User: The target is the bacterial hydrogenase maturation factor HypA.

Target sequence: MHEYSLMQRIVETILKNLEEGADFQGREVKEVILQIGALDIHSPESFRQAFEVLVQETALAHSVLKLNVIPGAIACPRCGYAGPCQEGVDVHDPLPCTECPQCGTIASITGGRGVDAVELVLED

Starting minibinder: GEYEPPLYYEFPFELNGKPVLLVTIEQYETEDGEVITKILHEFLTKLTEEELEKVLKEAEKRIKEVKKEMKKRRKKRRKKRKKRKKKQ

Structure prediction before any mutation:
Amino acid sequence: MHEYSLMQRIVETILKNLEEGADFQGREVKEVILQIGALDIHSPESFRQAFEVLVQETALAHSVLKLNVIPGAIACPRCGYAGPCQEGVDVHDPLPCTECPQCGTIASITGGRGVDAVELVLED
Amino acid sequence: GEYEPPLYYEFPFELNGKPVLLVTIEQYETEDGEVITKILHEFLTKLTEEELEKVLKEAEKRIKEVKKEMKKRRKKRRKKRKKRKKKQ
């Protein structure tokens, strides 16, 4: 499952940062806030469920996941359009975000993929 | 509680002269006296696994140094408050 593997990397990175922190005992991670691209998330619910499983018996076990989904964005090298992918995406279109809505040329994805930000809220 | 301004630190990280990660650390005290620390990693460009590992390792070193500085500042603030109460 792509979403499980992606969440596993995120959790492992967070735990590594906490383990190498100065004072790990007595601190609680209250929230994990992720900004992640819509183009990499098929099911936000599956992504949330992966978090709940992966954080069991870790320092993140009692944290709350806040998931902020970043919409897809493109930049067209032909006509200069820069902005969101076309709205009303056809679910049968295998690559709906890659076409420029102004000229139809294949455009470069500039946003809505990958993990844009990870924020930890700690109570000391 | 006594009002104290937030502690705020911001560091960019570069690979090959291009900024690739921005780390922001903010620490403040709530009205209830809780100390809250927020550590934000903003990924400014897509990195390979090798590039990500390299820059995160560098960021971890800087975060660790800043946490030590924040601890020192909290100790100084607590000592200053105790001296003020003693003189009252």

All structures and binding effects here come from computation rather than experiment.

What happens on changing the binder's glutamate 42 to tyrosine?

Reply: This change is predicted to be harmful. Glu42, on the binder's third strand, only grazes the target's Asp116 and Ala117. The tyrosine mutant cannot be placed reliably on the target, so there are no contacts to explain the loss. The starting design remains the parent sequence, on which the next change is made.

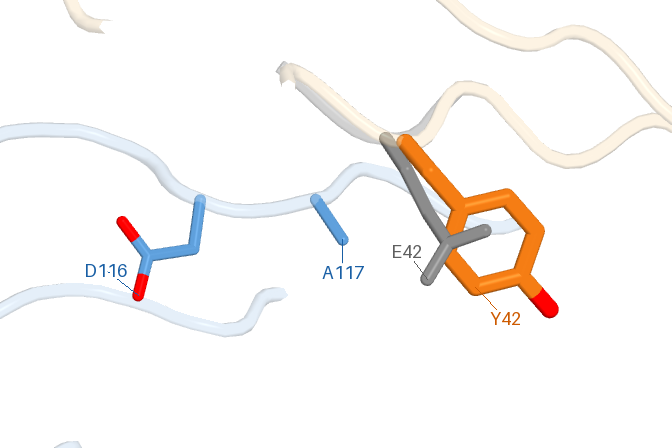
Glutamate 42 to tyrosine is overlaid on the parent's pose, with the old side chain gray, the new one orange, and the target's Asp116 and Ala117 blue. These views use one predicted model apiece and draw its polar contacts as dashes; the text goes by what most predictions agree on, which may be fewer bonds.

User: What about glutamate 34 to lysine?

Reply: Computed binding goes up sharply. Glu34, also on the third strand, lies against the target's Glu123, putting two negative charges together. Lysine keeps that packing and forms a salt bridge, while the binder's Leu56 gains contact with the target's Thr13. Relief of the repulsion is a likely reason for the gain. This mutant becomes the parent sequence.

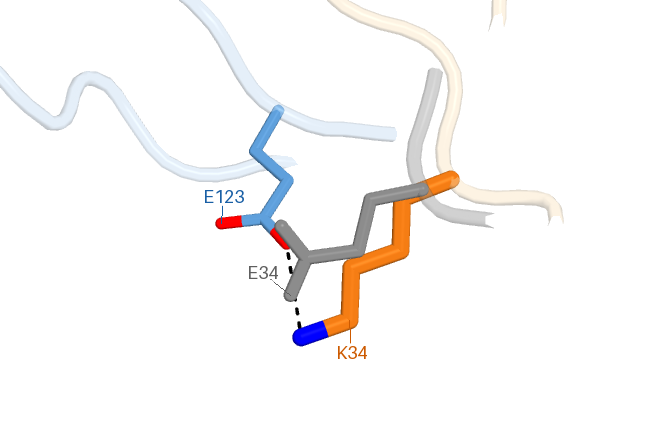
Glutamate 34 to lysine is shown with the target's Glu123.

User: And valine 35 to histidine?

Reply: It is predicted to be damaging. Both residues rest against the target's Asp124 and share a backbone hydrogen bond with it, so the contacts do not explain the difference. Valine's branched side chain may simply suit a strand better. Val35 stays.

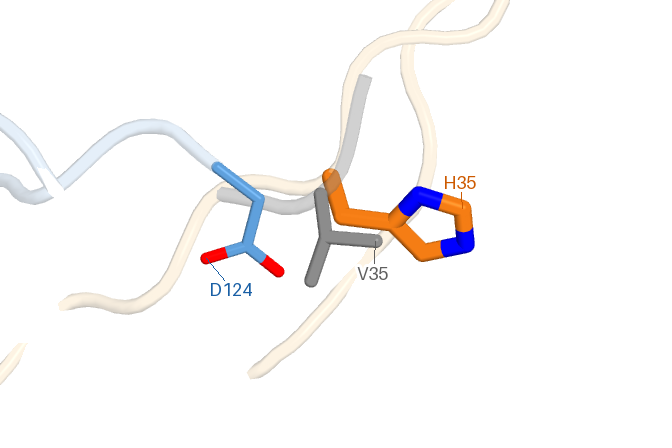
Valine 35 to histidine appears beside the target's Asp124.

User: How does lysine 67 to leucine fare?

Reply: The change is predicted to be helpful. Lys67, on the binder's helix, holds a positive charge near the target's Arg27. Leucine removes that charge and packs against the target's Phe24, and the binder's His41 gains a hydrogen bond to the backbone of the target's Val118. Trading repulsion for a nonpolar contact plausibly accounts for the improvement. Leu67 joins Lys34 in the parent sequence.

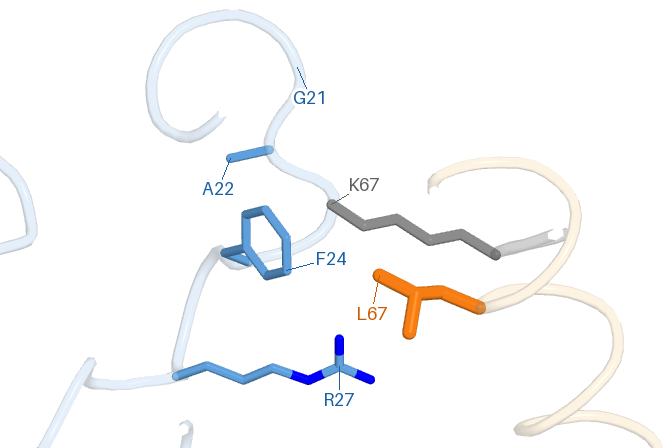
Lysine 67 to leucine is shown with the target's Gly21, Ala22, Phe24 and Arg27.

User: What does phenylalanine 43 to tryptophan do?

Reply: It is predicted to be tolerated, with no gain. Phe43, on the third strand, nestles against the target's Ile10, Val115, Asp116 and Ala117. Tryptophan loses that packing but keeps the backbone hydrogen bond to Asp116, which may matter more. The binder's helix also loses contact with the target's Ile10 and Thr13, at no evident cost. The parent sequence keeps Phe43.

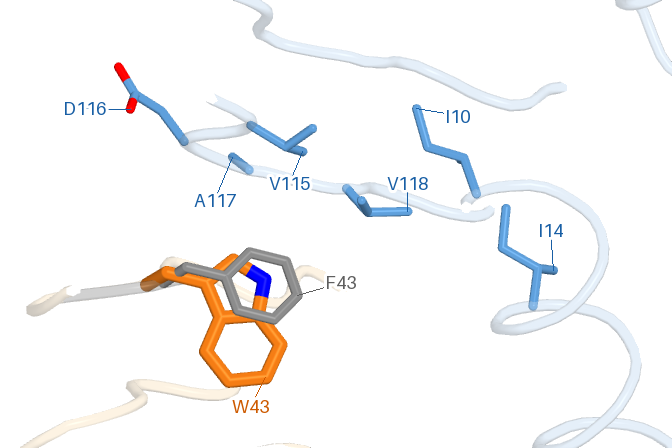
Phenylalanine 43 to tryptophan appears among the target's Ile10, Ile14 and Val115 through Val118.

User: What about lysine 34 to glycine?

Reply: Computed binding stays about level. Glycine gives up both the packing and the salt bridge with the target's Glu123. This suggests that the earlier gain comes mostly from removing glutamate, although shifts elsewhere, including a new salt bridge from the binder's Glu53 to the target's Lys16, could be compensating. Lys34 is retained.

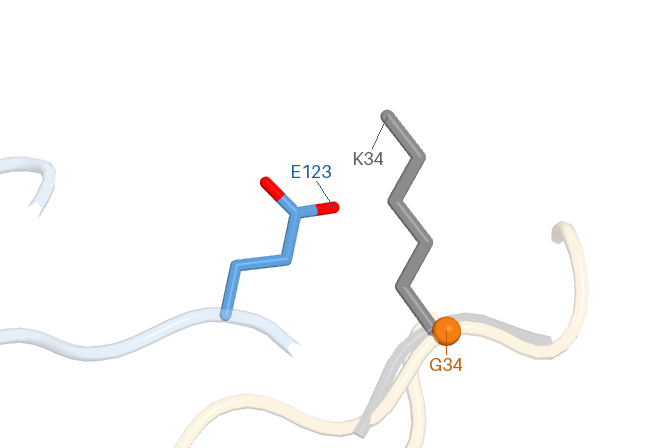
Lysine 34 to glycine is drawn with the target's Glu123.

User: How does glutamate 42 to tyrosine do in the current parent sequence?

Reply: Here it is predicted to be harmless, though no improvement. Tyrosine packs against the target's Ala117, which glutamate only brushes. Elsewhere, some polar contacts form while packing with the target's Ile10 and Leu122 is lost. A parent carrying Lys34 and Leu67 may be anchored well enough to absorb a change that unsettles the starting design. Glu42 stays.

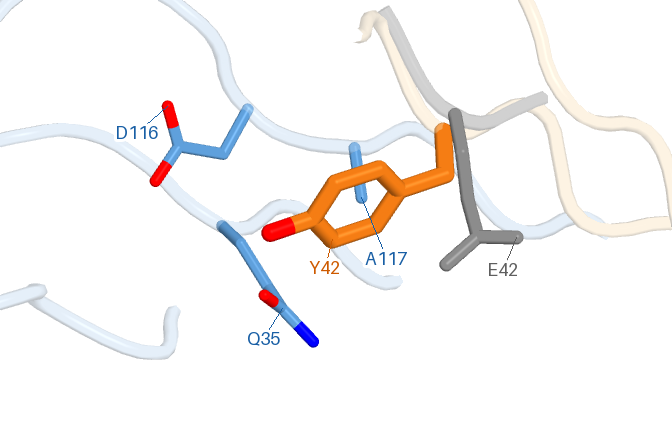
Glutamate 42 to tyrosine is shown with the target's Gln35, Asp116 and Ala117.

User: And leucine 52 to valine?

Reply: The predicted effect is neutral. Leu52 reaches from the binder's helix to the target's Ile10, whereas the shorter valine makes no lasting contact with the target. That packing seems dispensable, unless the salt bridge from the binder's Glu53 to the target's Lys16, which appears here too, offsets its loss. The change is not kept.

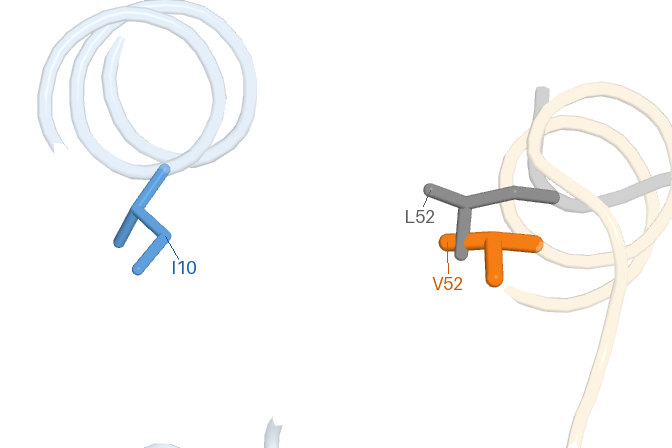
Leucine 52 to valine appears with the target's Ile10.

User: What comes of glutamate 60 to arginine?

Reply: This mutant is predicted to be advantageous. Glu60, on the binder's helix, touches Asn17 on a target helix that also carries the acidic Glu20. Arginine packs against both, hydrogen bonds to Asn17 and forms a salt bridge with Glu20, so a long, positive side chain appears to suit this patch. The binder's Glu53 also pairs with the target's Lys16, though some packing with the target's Ile10 and Leu122 is lost. Arg60 enters the parent sequence.

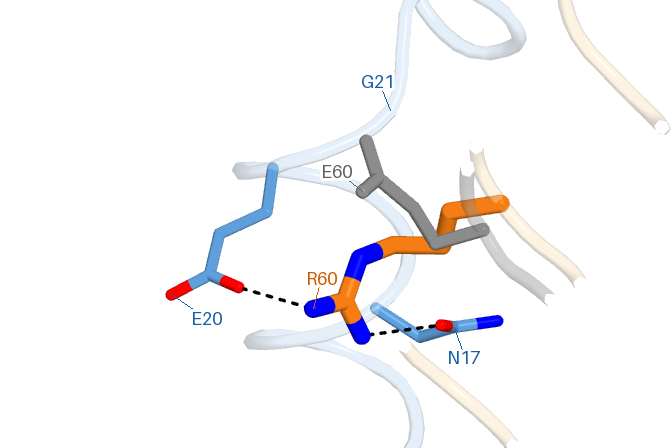
Glutamate 60 to arginine is shown with the target's Asn17, Glu20 and Gly21.

User: What about phenylalanine 43 to glutamine?

Reply: Computed binding hardly moves. In this parent, Phe43 holds the target through a backbone hydrogen bond to Asp116, and glutamine makes the same bond. Together with the tryptophan mutant, this suggests that the backbone does the work here. Phe43 remains.

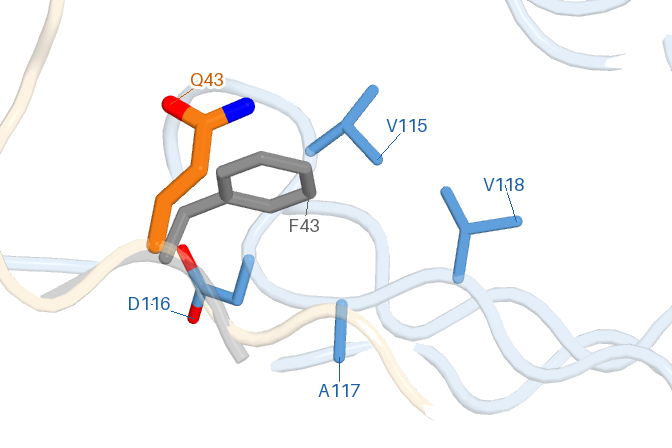
Phenylalanine 43 to glutamine is drawn beside the target's Val115 through Val118.

User: And glutamate 42 to glutamine?

Reply: The change is predicted to be harmless but brings no benefit. Like glutamate, glutamine only skims the target's Asp116 and Ala117, probably too lightly for the loss of charge to matter. The parent sequence is unchanged.

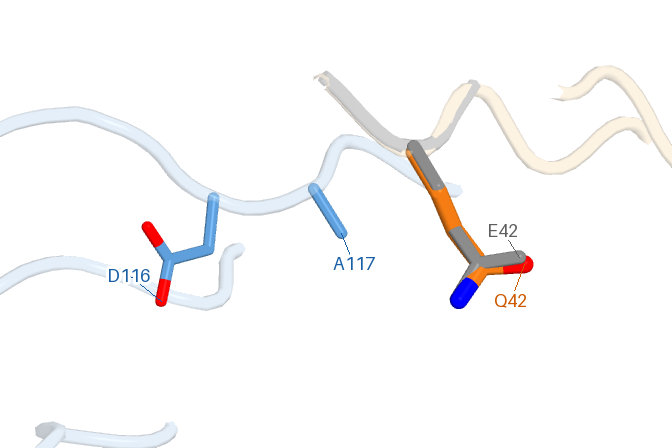
Glutamate 42 to glutamine appears with the target's Asp116 and Ala117.

User: How does lysine 38 to tyrosine fare?

Reply: Computed binding goes down steeply. Lys38, on the third strand, lies against the target's Val121. Tyrosine touches the same residue, but the binder shifts its position on the target. The rigid ring may not fit the original arrangement as the flexible lysine does, though the contacts alone do not establish that. Lys38 stays.

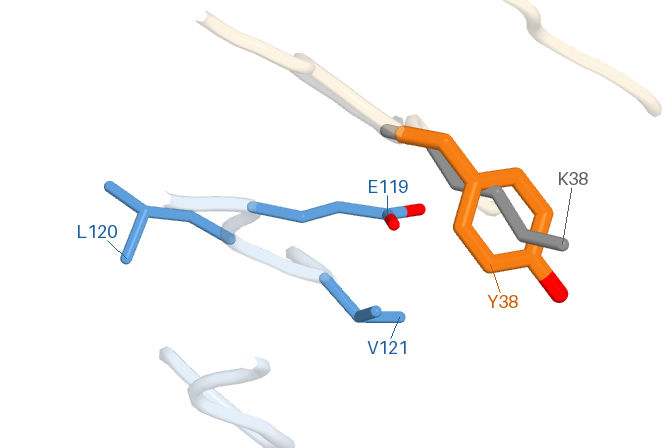
Lysine 38 to tyrosine is shown with the target's Glu119, Leu120 and Val121.

User: What does leucine 40 to asparagine do?

Reply: It is predicted to be tolerated, leaving binding much the same. Leu40, further along that strand, rests on the target's Glu119, and so does the polar asparagine. The position apparently does not need a hydrophobic side chain. The parent sequence keeps leucine.

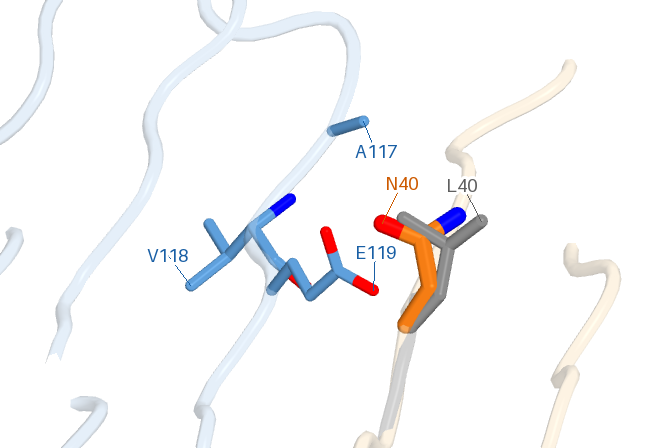
Leucine 40 to asparagine is drawn with the target's Ala117, Val118 and Glu119.

User: And leucine 40 to phenylalanine?

Reply: This change is predicted to be very damaging. Phenylalanine keeps the contact with the target's Glu119 and adds one with Ala117, and the binder's His41 and Phe43 gain contacts too. None of that explains the loss. A bulky ring may sit awkwardly across the paired strands, and added contacts are no guarantee of a better design. Leu40 is retained.

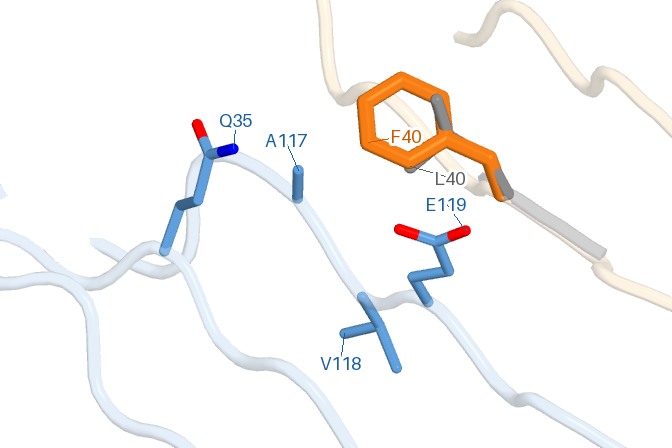
Leucine 40 to phenylalanine appears with the target's Gln35 and Ala117 through Glu119.

User: What about lysine 46 to arginine?

Reply: Predicted binding is essentially unchanged. Lys46 sits in a binder loop, just within reach of the target's Arg113 and Gly114. Arginine packs against Arg113, but it preserves the positive charge, and this peripheral contact seems to add little. The change is not carried forward.

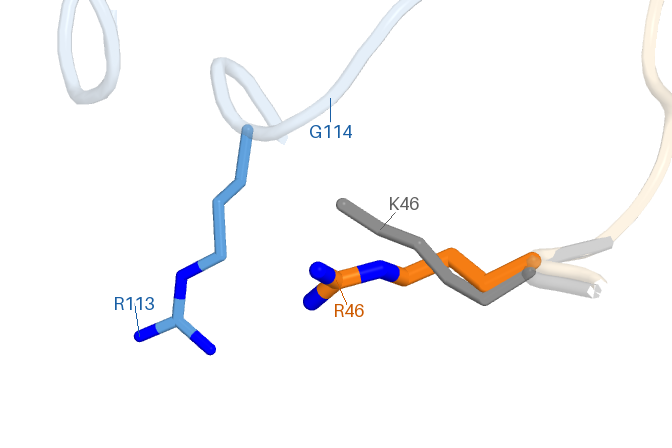
Lysine 46 to arginine is shown beside the target's Arg113 and Gly114.

User: How does leucine 40 to lysine do?

Reply: The mutant is predicted to be harmless, with no advantage. Lysine lies against the target's Glu119 as leucine does, forming no salt bridge despite the opposite charges. Leu40 stays.

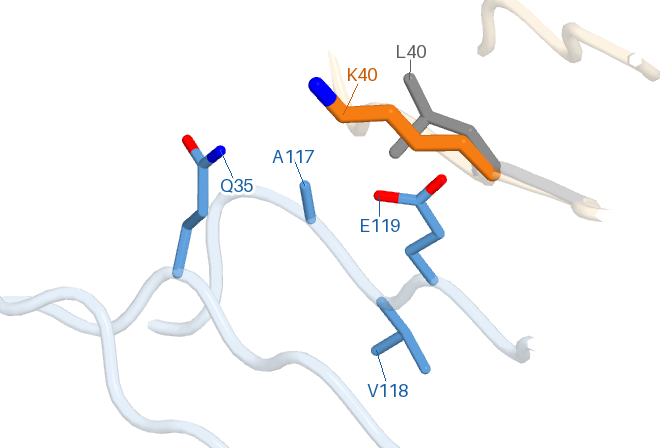
Leucine 40 to lysine is drawn with the target's Gln35 and Ala117 through Glu119.

User: And leucine 40 to arginine?

Reply: Computed binding holds steady. Arginine keeps the packing with the target's Glu119, adds a salt bridge to it and hydrogen bonds to the target's Gln35. These bonds may only repay the cost of shedding water and fixing a flexible side chain in place. The parent sequence stays as it is.

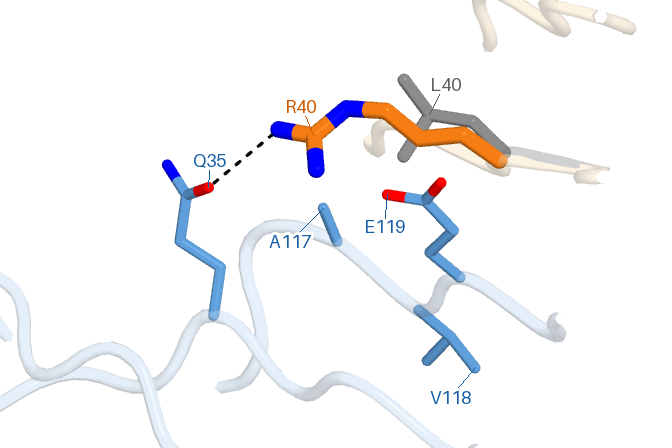
Leucine 40 to arginine is shown with the target's Gln35 and Ala117 through Glu119.

User: Which sequence is best overall?

Reply: The best combines glutamate 34 to lysine, glutamate 60 to arginine and lysine 67 to leucine. It is predicted to bind far better than the starting design, and its interface is modelled with confidence.

Its sequence is: GEYEPPLYYEFPFELNGKPVLLVTIEQYETEDGKVITKILHEFLTKLTEEELEKVLKEARKRIKEVLKEMKKRRKKRRKKRKKRKKKQ

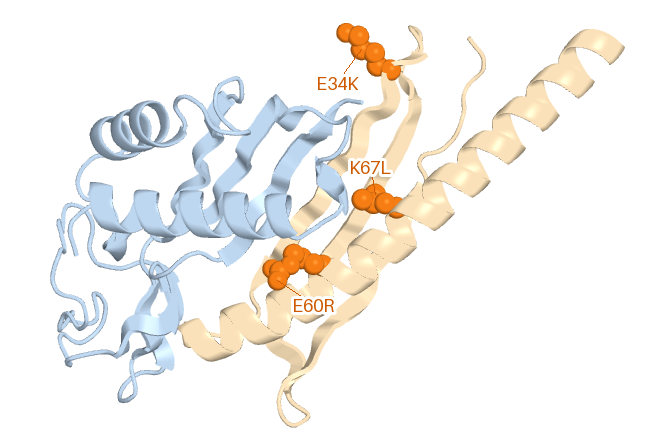
The whole complex shows the target in pale blue and the binder in pale orange, with the side chains that differ from the start as orange spheres.

User: What does this target want from a binder?

Reply: The predictions favor a binder strand that pairs with the target's Asp116 to Asp124, through backbone hydrogen bonds from the binder's Val35, Thr37, Ile39, His41 and Phe43. Beside it, the binder's helix matches the charges on a target helix, with Glu49, Glu53 and Arg60 meeting the target's Arg9, Lys16 and Glu20, respectively.

Each predicted gain removes a charge near a like charge on the target. At binder position 34, facing the target's Glu123, avoiding glutamate seems to be what counts, since lysine and glycine do about equally well. Position 60 favors arginine, which reaches the target's Asn17 and Glu20. Position 67, near the target's Arg27, favors neutral leucine over lysine, and in the best design it rests on the target's Asp23.

Binder positions 43, 46 and 52 accept the substitutions tried without predicted benefit, as does position 42 in the improved parents. Position 40 takes leucine, asparagine, lysine or arginine alike. Along the pairing strand, the predictions favor keeping valine over histidine at 35 and, above all, avoiding the aromatic rings of tyrosine at 38 and phenylalanine at 40.